# Design review: a nanobody against a Streptomyces DUF3562 protein

The target is a DUF3562 domain-containing protein from Streptomyces.

Target sequence: MPEDSRETAAVREVTERLKSTYAGRRTAQEIEAAVGEAYNHLRDRPVRDFVPVLVERRARRILADLAVTLREGQG

Starting nanobody, numbered sequentially along the chain: EVQLVESGGGLVQPGRSLTLSCAASGFAVSDNVMGWYRQAPGKQRELVAAIFGLSTSYADSVKGRFTISRDNAKNSIYLQMNSLRPEDTALYYCAALDESRGLLYWGQGTQVTVSS

Here is the predicted structure of the unmutated complex.
Amino acid sequence: MPEDSRETAAVREVTERLKSTYAGRRTAQEIEAAVGEAYNHLRDRPVRDFVPVLVERRARRILADLAVTLREGQG
Amino acid sequence: EVQLVESGGGLVQPGRSLTLSCAASGFAVSDNVMGWYRQAPGKQRELVAAIFGLSTSYADSVKGRFTISRDNAKNSIYLQMNSLRPEDTALYYCAALDESRGLLYWGQGTQVTVSS
Repeated sequence: MPEDSRETAAVREVTERLKSTYAGRRTAQEIEAAVGEAYNHLRDRPVRDFVPVLVERRARRILADLAVTLREGQG
Repeated sequence: EVQLVESGGGLVQPGRSLTLSCAASGFAVSDNVMGWYRQAPGKQRELVAAIFGLSTSYADSVKGRFTISRDNAKNSIYLQMNSLRPEDTALYYCAALDESRGLLYWGQGTQVTVSS
């Protein structure tokens, strides 16, 4: 309950940092989706202390793959 | 076989800086989630900073003042602590996540005391 609120707030901060990092390269919607997917991937992990760094690393990998996918979408 | 050895703690005046070091053996710091925790008397141990790859995270109480970093060649992580306050007084622990077991490895801690 209180820990869930802290965790959720920390993940929101990751989202805001990524919006700043990827300004001009990714939309807010793409960043929010990547963070949501990364966060959902970790939903069953027993140690929660590192969720923000784990979410950020995974979200960055998802966003990197979007760049490759968009370039290959010319068809 | 995993060992974490902290150093760099001490007594400092408010407003001063310290750098904590954590030398790791038995695994590569570059491949693992690592962090600094602290525990003040009568308080629960809390995560202060974490690092994994290029990603870092900080507790709200230390943002803008503390910086976690990694030196892969020395297999070490660091905590640069600037603008220290009496509230930062605590035993500081280096920690590493064993992802396969869902457990943390801990060092023995290094004491940081911030006092006039």

All structures and binding changes described here are computed predictions, not experimental observations.

## Round 1: T56E

The binder's Thr56, in CDR2, only grazes the target's Arg17, Val53 and Glu56. With glutamate here, the design ranks about the same, so the starting design remains the parent sequence. The new side chain still brushes target Arg17 and Val53, and probably lies too far toward the rim for its charge to matter.

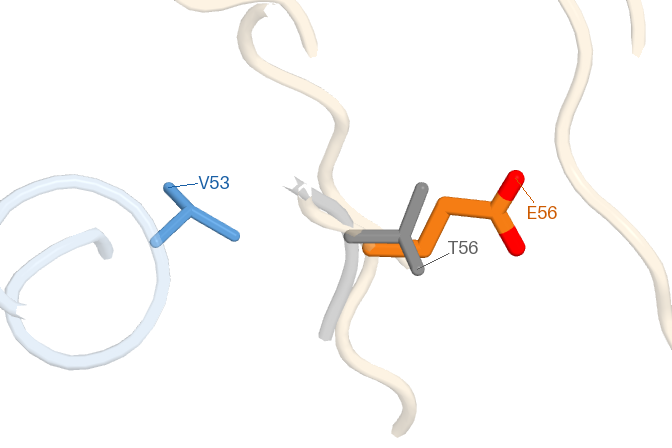
T56E, with the old side chain in gray, the new one in orange and the target's Val53 in blue. Throughout, dashed lines are the polar contacts of just the one model drawn; the text counts only contacts that most of the models share.

## Round 2: V33L and L97Q

Val33 in CDR1 rests against the target's Phe50 and Leu54, while Leu97 in CDR3 meets target Val47 and Phe50. Together the mutations are predicted to destabilize the complex, and neither is kept. The variant cannot be placed reliably on the target. Leucine may crowd the interface, or polar glutamine may suit the hydrophobic surface poorly, but the effects cannot be separated.

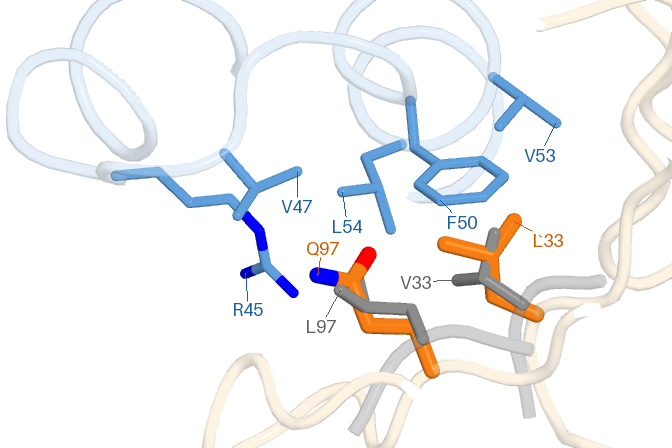
V33L and L97Q with target Arg45, Val47, Phe50, Val53 and Leu54.

## Round 3: F52N and S55G

In CDR2, Phe52 lies across the target's Val53, Leu54 and Arg57. The binder's Ser55 contacts target Val53 and Glu56 and hydrogen-bonds to the Arg57 backbone. The double mutant ranks far lower and is dropped. No trustworthy binding arrangement emerges. Loss of the aromatic surface is a plausible cause, although glycine could also loosen the loop.

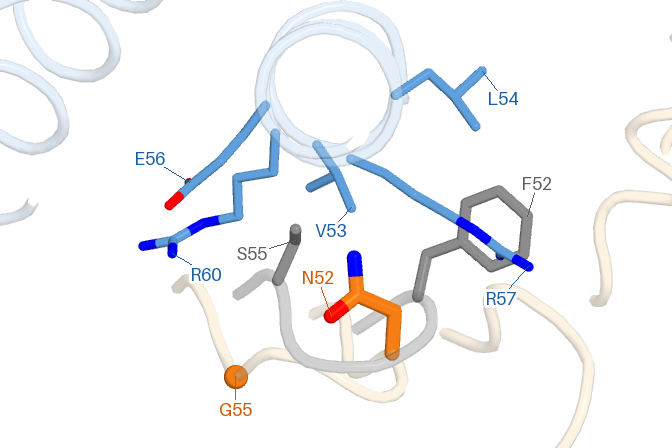
F52N and S55G beside target Val53, Leu54, Glu56, Arg57 and Arg60.

## Round 4: A50V and L104F

Ala50 in CDR2 touches the target's Phe50 and Val53, and Leu104 in CDR3 touches the same phenylalanine. Enlarging both is predicted to destabilize the complex severely, so the parent sequence stands. The new contacts are uncertain. Space around target Phe50 may be too tight for one or both larger side chains.

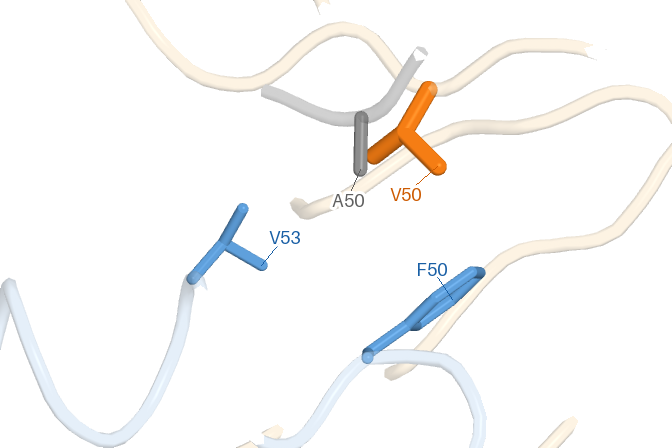
A50V next to target Phe50 and Val53.

## Round 5: G35Y

Gly35 in CDR1 makes only glancing contact with the target's Phe50. Tyrosine here ranks far lower and is not adopted. The prediction settles on no dependable orientation for the binder. Glycine probably leaves room for the target's ring, which a tyrosine would obstruct.

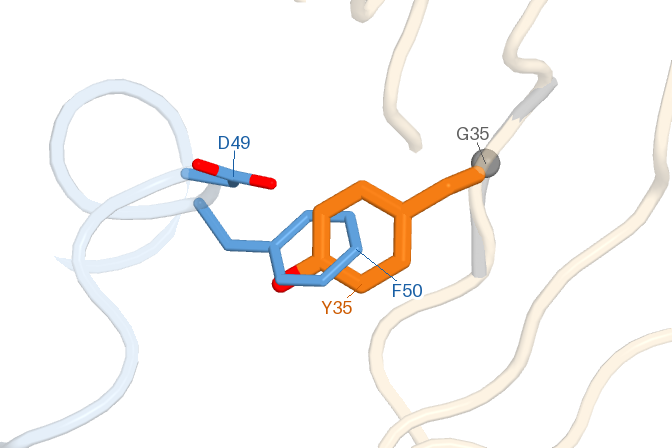
G35Y overlaid on the parent's pose, near target Asp49 and Phe50.

## Round 6: S55A

This mutation removes the hydroxyl from CDR2's Ser55, which sits against target Val53 and Glu56 and bonds to the Arg57 backbone. It is predicted to stabilize the complex, and S55A enters the parent sequence. Alanine keeps the contacts with Val53 and Glu56 but gives up the hydrogen bond. That bond may not have repaid the cost of stripping water from the hydroxyl.

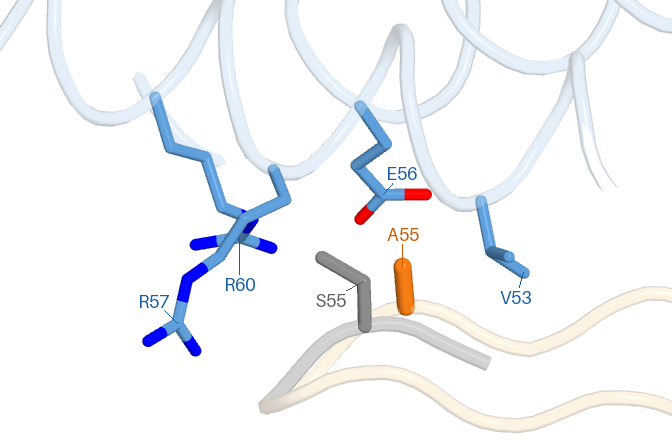
S55A with target Val53, Glu56, Arg57 and Arg60.

## Round 7: L97Y

Leu97 in CDR3, which contacts the target's Val47 and Phe50, becomes tyrosine. The variant ranks far higher and becomes the parent sequence. Tyr97 has the same partners, and the binder's Glu99 gains contact with target Leu54. The broad ring probably covers this hydrophobic patch better and may help settle the neighboring loop.

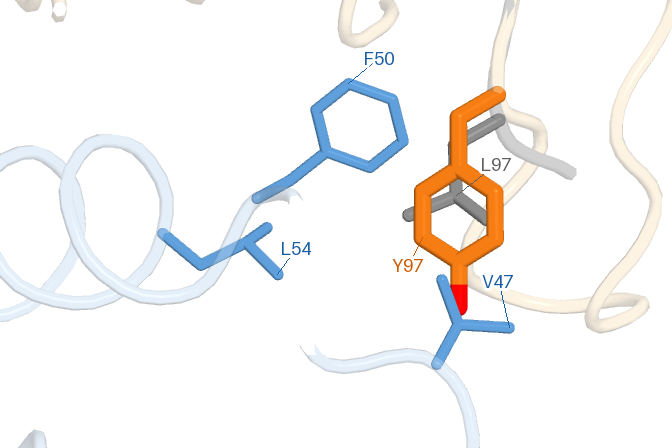
L97Y beside target Val47, Phe50 and Leu54.

## Round 8: S57H and E99D

Ser57 in CDR2 lightly brushes the target's Pro52 and Val53. Glu99 in CDR3 forms a salt bridge with target Arg45 and touches target Leu54. The pair of mutations is predicted to stabilize the complex, and both are carried forward.

His57 now rests against target Pro52. Asp99 retains both of glutamate's interactions and adds close packing with Arg45, while the binder's framework Leu47 loses contact with target Phe50. A ring against proline and a more compact salt bridge could each help, but neither mutation can be credited alone.

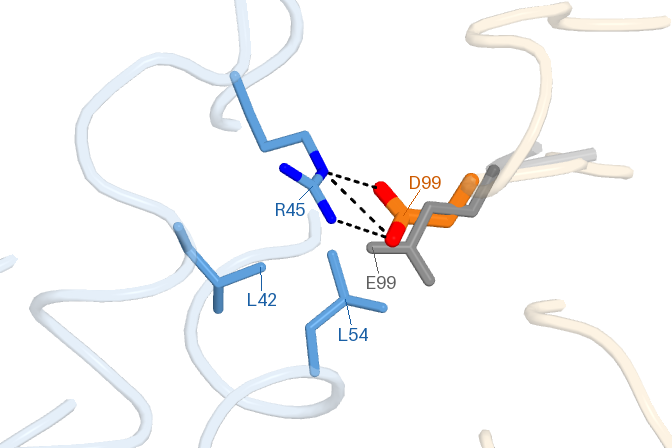
E99D with target Leu42, Arg45 and Leu54.

## Round 9: H57G and D99P

The binder's His57 covers target Pro52, and its Asp99 pairs with target Arg45 while touching target Leu54. Replacing them with glycine and proline ranks far lower, leaving the parent sequence unchanged.

Gly57 merely skims target Val53. Pro99 still meets target Leu54, but a backbone hydrogen bond to Arg45 replaces the salt bridge. Elsewhere, binder Leu47 regains target Phe50 and binder Val33 loses target Val53. The missing charge, the missing ring and altered loop geometry may all contribute.

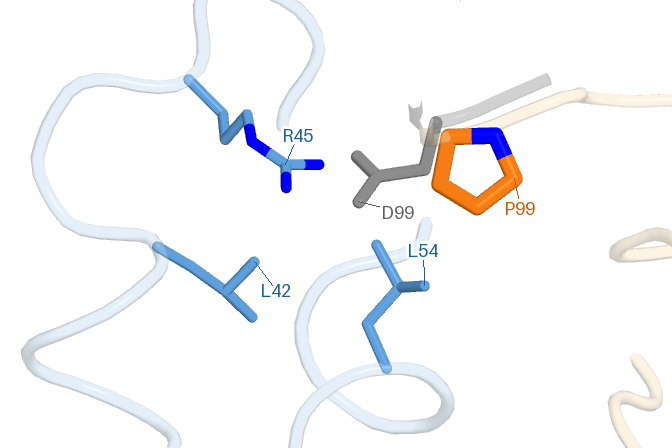
D99P near target Leu42, Arg45 and Leu54.

## Round 10: Y97G

Glycine removes the side chain that CDR3's Tyr97 lays against target Val47 and Phe50. This is predicted to destabilize the complex greatly, and tyrosine stays. Gly97 hardly reaches Phe50. The binder's Val33 and Phe52 also lose target Val53, and its Asp99 no longer packs closely with target Arg45. These wider losses suggest that the ring helps seat the whole binding face.

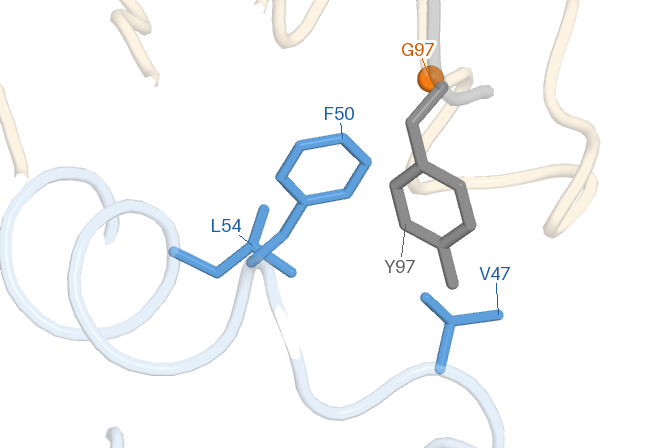
Y97G with target Val47, Phe50 and Leu54.

## Round 11: V33S and L54V

Val33 in CDR1 contacts the target's Phe50, Val53 and Leu54, while the binder's own Leu54, in CDR2, leans on target Arg60. Shrinking both leaves the ranking essentially level, and the parent sequence is retained. Ser33 keeps only Phe50, Val54 still reaches Arg60, and binder Tyr97 picks up target Leu54. That added contact may offset what serine gives up.

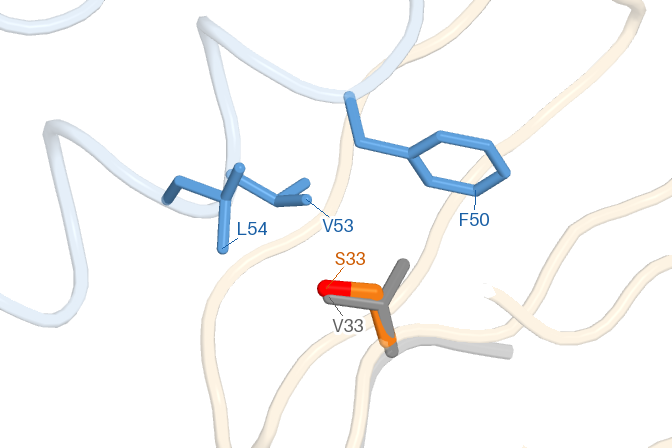
V33S beside target Phe50, Val53 and Leu54.

## Round 12: Y97L

The binder's Tyr97, lying against target Val47 and Phe50, reverts to the original leucine. The reversion ranks lower and is set aside. Leucine reaches both partners, but packing is lost between binder Val33 and target Val53, binder Leu54 and target Arg60, and binder Asp99 and target Arg45. An aliphatic side chain seems to do only part of the ring's job.

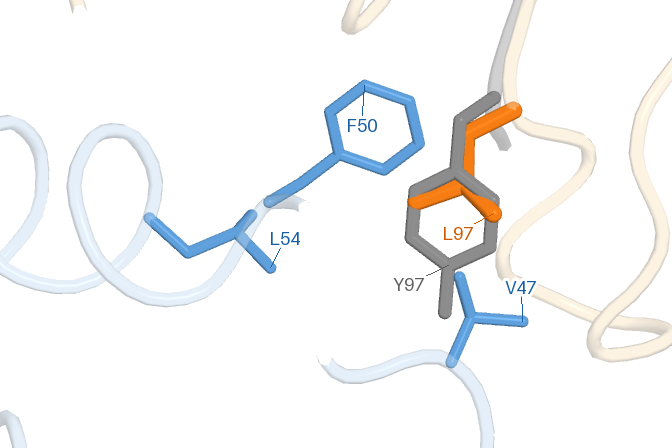
Y97L near target Val47, Phe50 and Leu54.

## Round 13: F52E

Phe52 in CDR2 spans the target's Val53, Leu54 and Arg57. Glutamate here is predicted to destabilize the complex sharply and is not kept. Glu52 forms a salt bridge with Arg57 and still touches Val53, but loses target Leu54. The binder's Leu54 also leaves target Arg60, while its Leu47 regains target Phe50. The new charge pair apparently cannot replace an aromatic ring over this largely nonpolar patch.

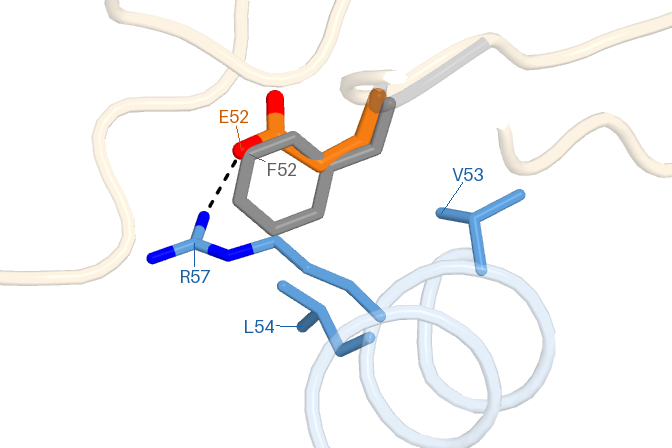
F52E with target Val53, Leu54 and Arg57.

## Round 14: A55K

Ala55 in CDR2 sits against the target's Val53 and Glu56. With lysine in its place, the design ranks far lower, so alanine remains. The binding geometry is too uncertain to assign contacts. Although lysine could in principle pair with Glu56, a position this close to the target helix probably lacks room for it.

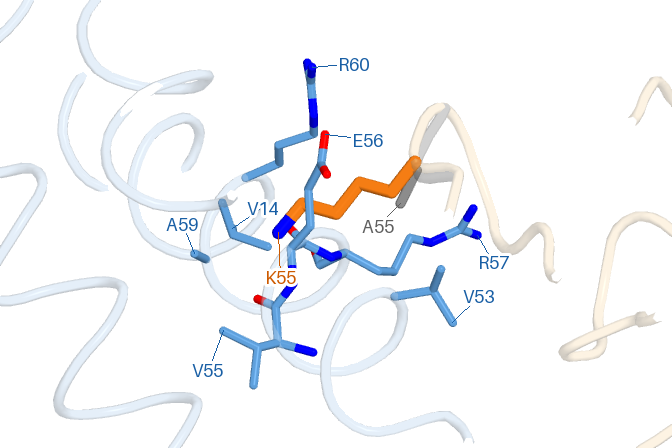
A55K overlaid on the parent's pose, among target residues including Val53, Glu56, Arg57 and Arg60.

## Round 15: L104I

Leu104 in CDR3 borders the target's Phe50. Isoleucine is predicted to leave the stability of the complex about unchanged, and the parent sequence keeps leucine. Ile104 makes the same contact, suggesting that either branching pattern fits at this size.

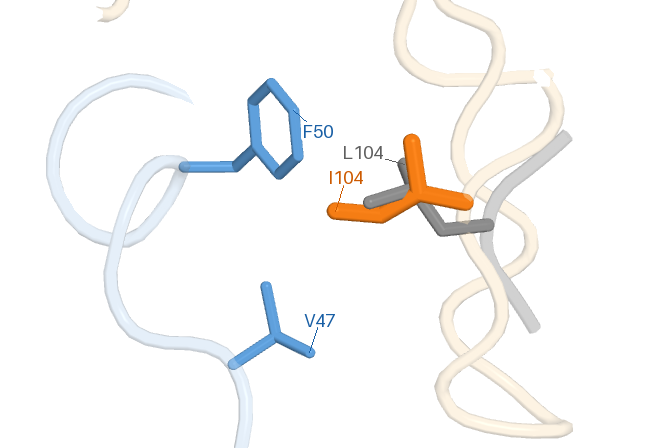
L104I next to target Val47 and Phe50.

## Round 16: Y97W

Tryptophan puts a larger ring system where CDR3's Tyr97 meets target Val47 and Phe50. It ranks lower than the parent sequence and is not adopted. Trp97 holds both contacts, but binder Asp99 loses its close packing with target Arg45. The extra bulk may shift CDR3, or tyrosine's hydroxyl may matter in a way the contacts do not reveal.

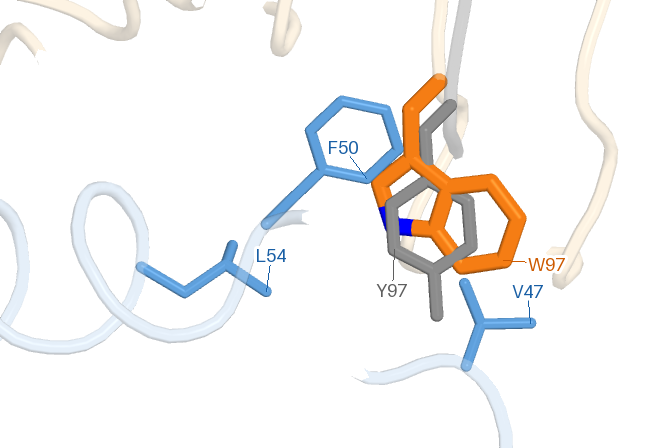
Y97W beside target Val47, Phe50 and Leu54.

## The resulting design

The best design is the one from round 8. It carries S55A, S57H, L97Y and E99D, ranks far higher than the start, and has a confidently predicted interface.

Final sequence: EVQLVESGGGLVQPGRSLTLSCAASGFAVSDNVMGWYRQAPGKQRELVAAIFGLATHYADSVKGRFTISRDNAKNSIYLQMNSLRPEDTALYYCAAYDDSRGLLYWGQGTQVTVSS

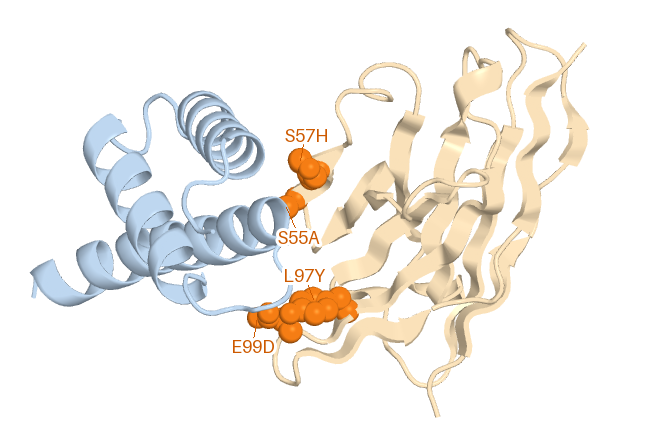
The final complex, with the target in pale blue, the binder in pale orange and the mutated side chains as orange spheres.

## What this target wants from a binder

The predictions favor a closely fitted hydrophobic surface over the target's Val47, Phe50, Val53 and Leu54. Two binder aromatics appear to carry it: tyrosine at 97, which outranks leucine, tryptophan and glycine, and phenylalanine at 52, which far outranks glutamate despite the salt bridge that glutamate offers.

Small side chains are favored where the binder approaches closely: glycine at 35, alanine at 55 and possibly alanine at 50, which is changed only as part of a pair. At the edges, the binder's His57 and Asp99 are favored together, against target Pro52 and Arg45. Framework Tyr37 hydrogen-bonds to target Asp49 and framework Lys63 pairs with target Glu13, although neither is tested by mutation.

T56E, L104I and the V33S and L54V pair are tolerated without a predicted gain. The predictions argue against bulk at binder positions 35 and 55, enlarging 50 and 104 together, removing the ring at 57 along with the charge at 99, and giving up either Phe52 or Tyr97.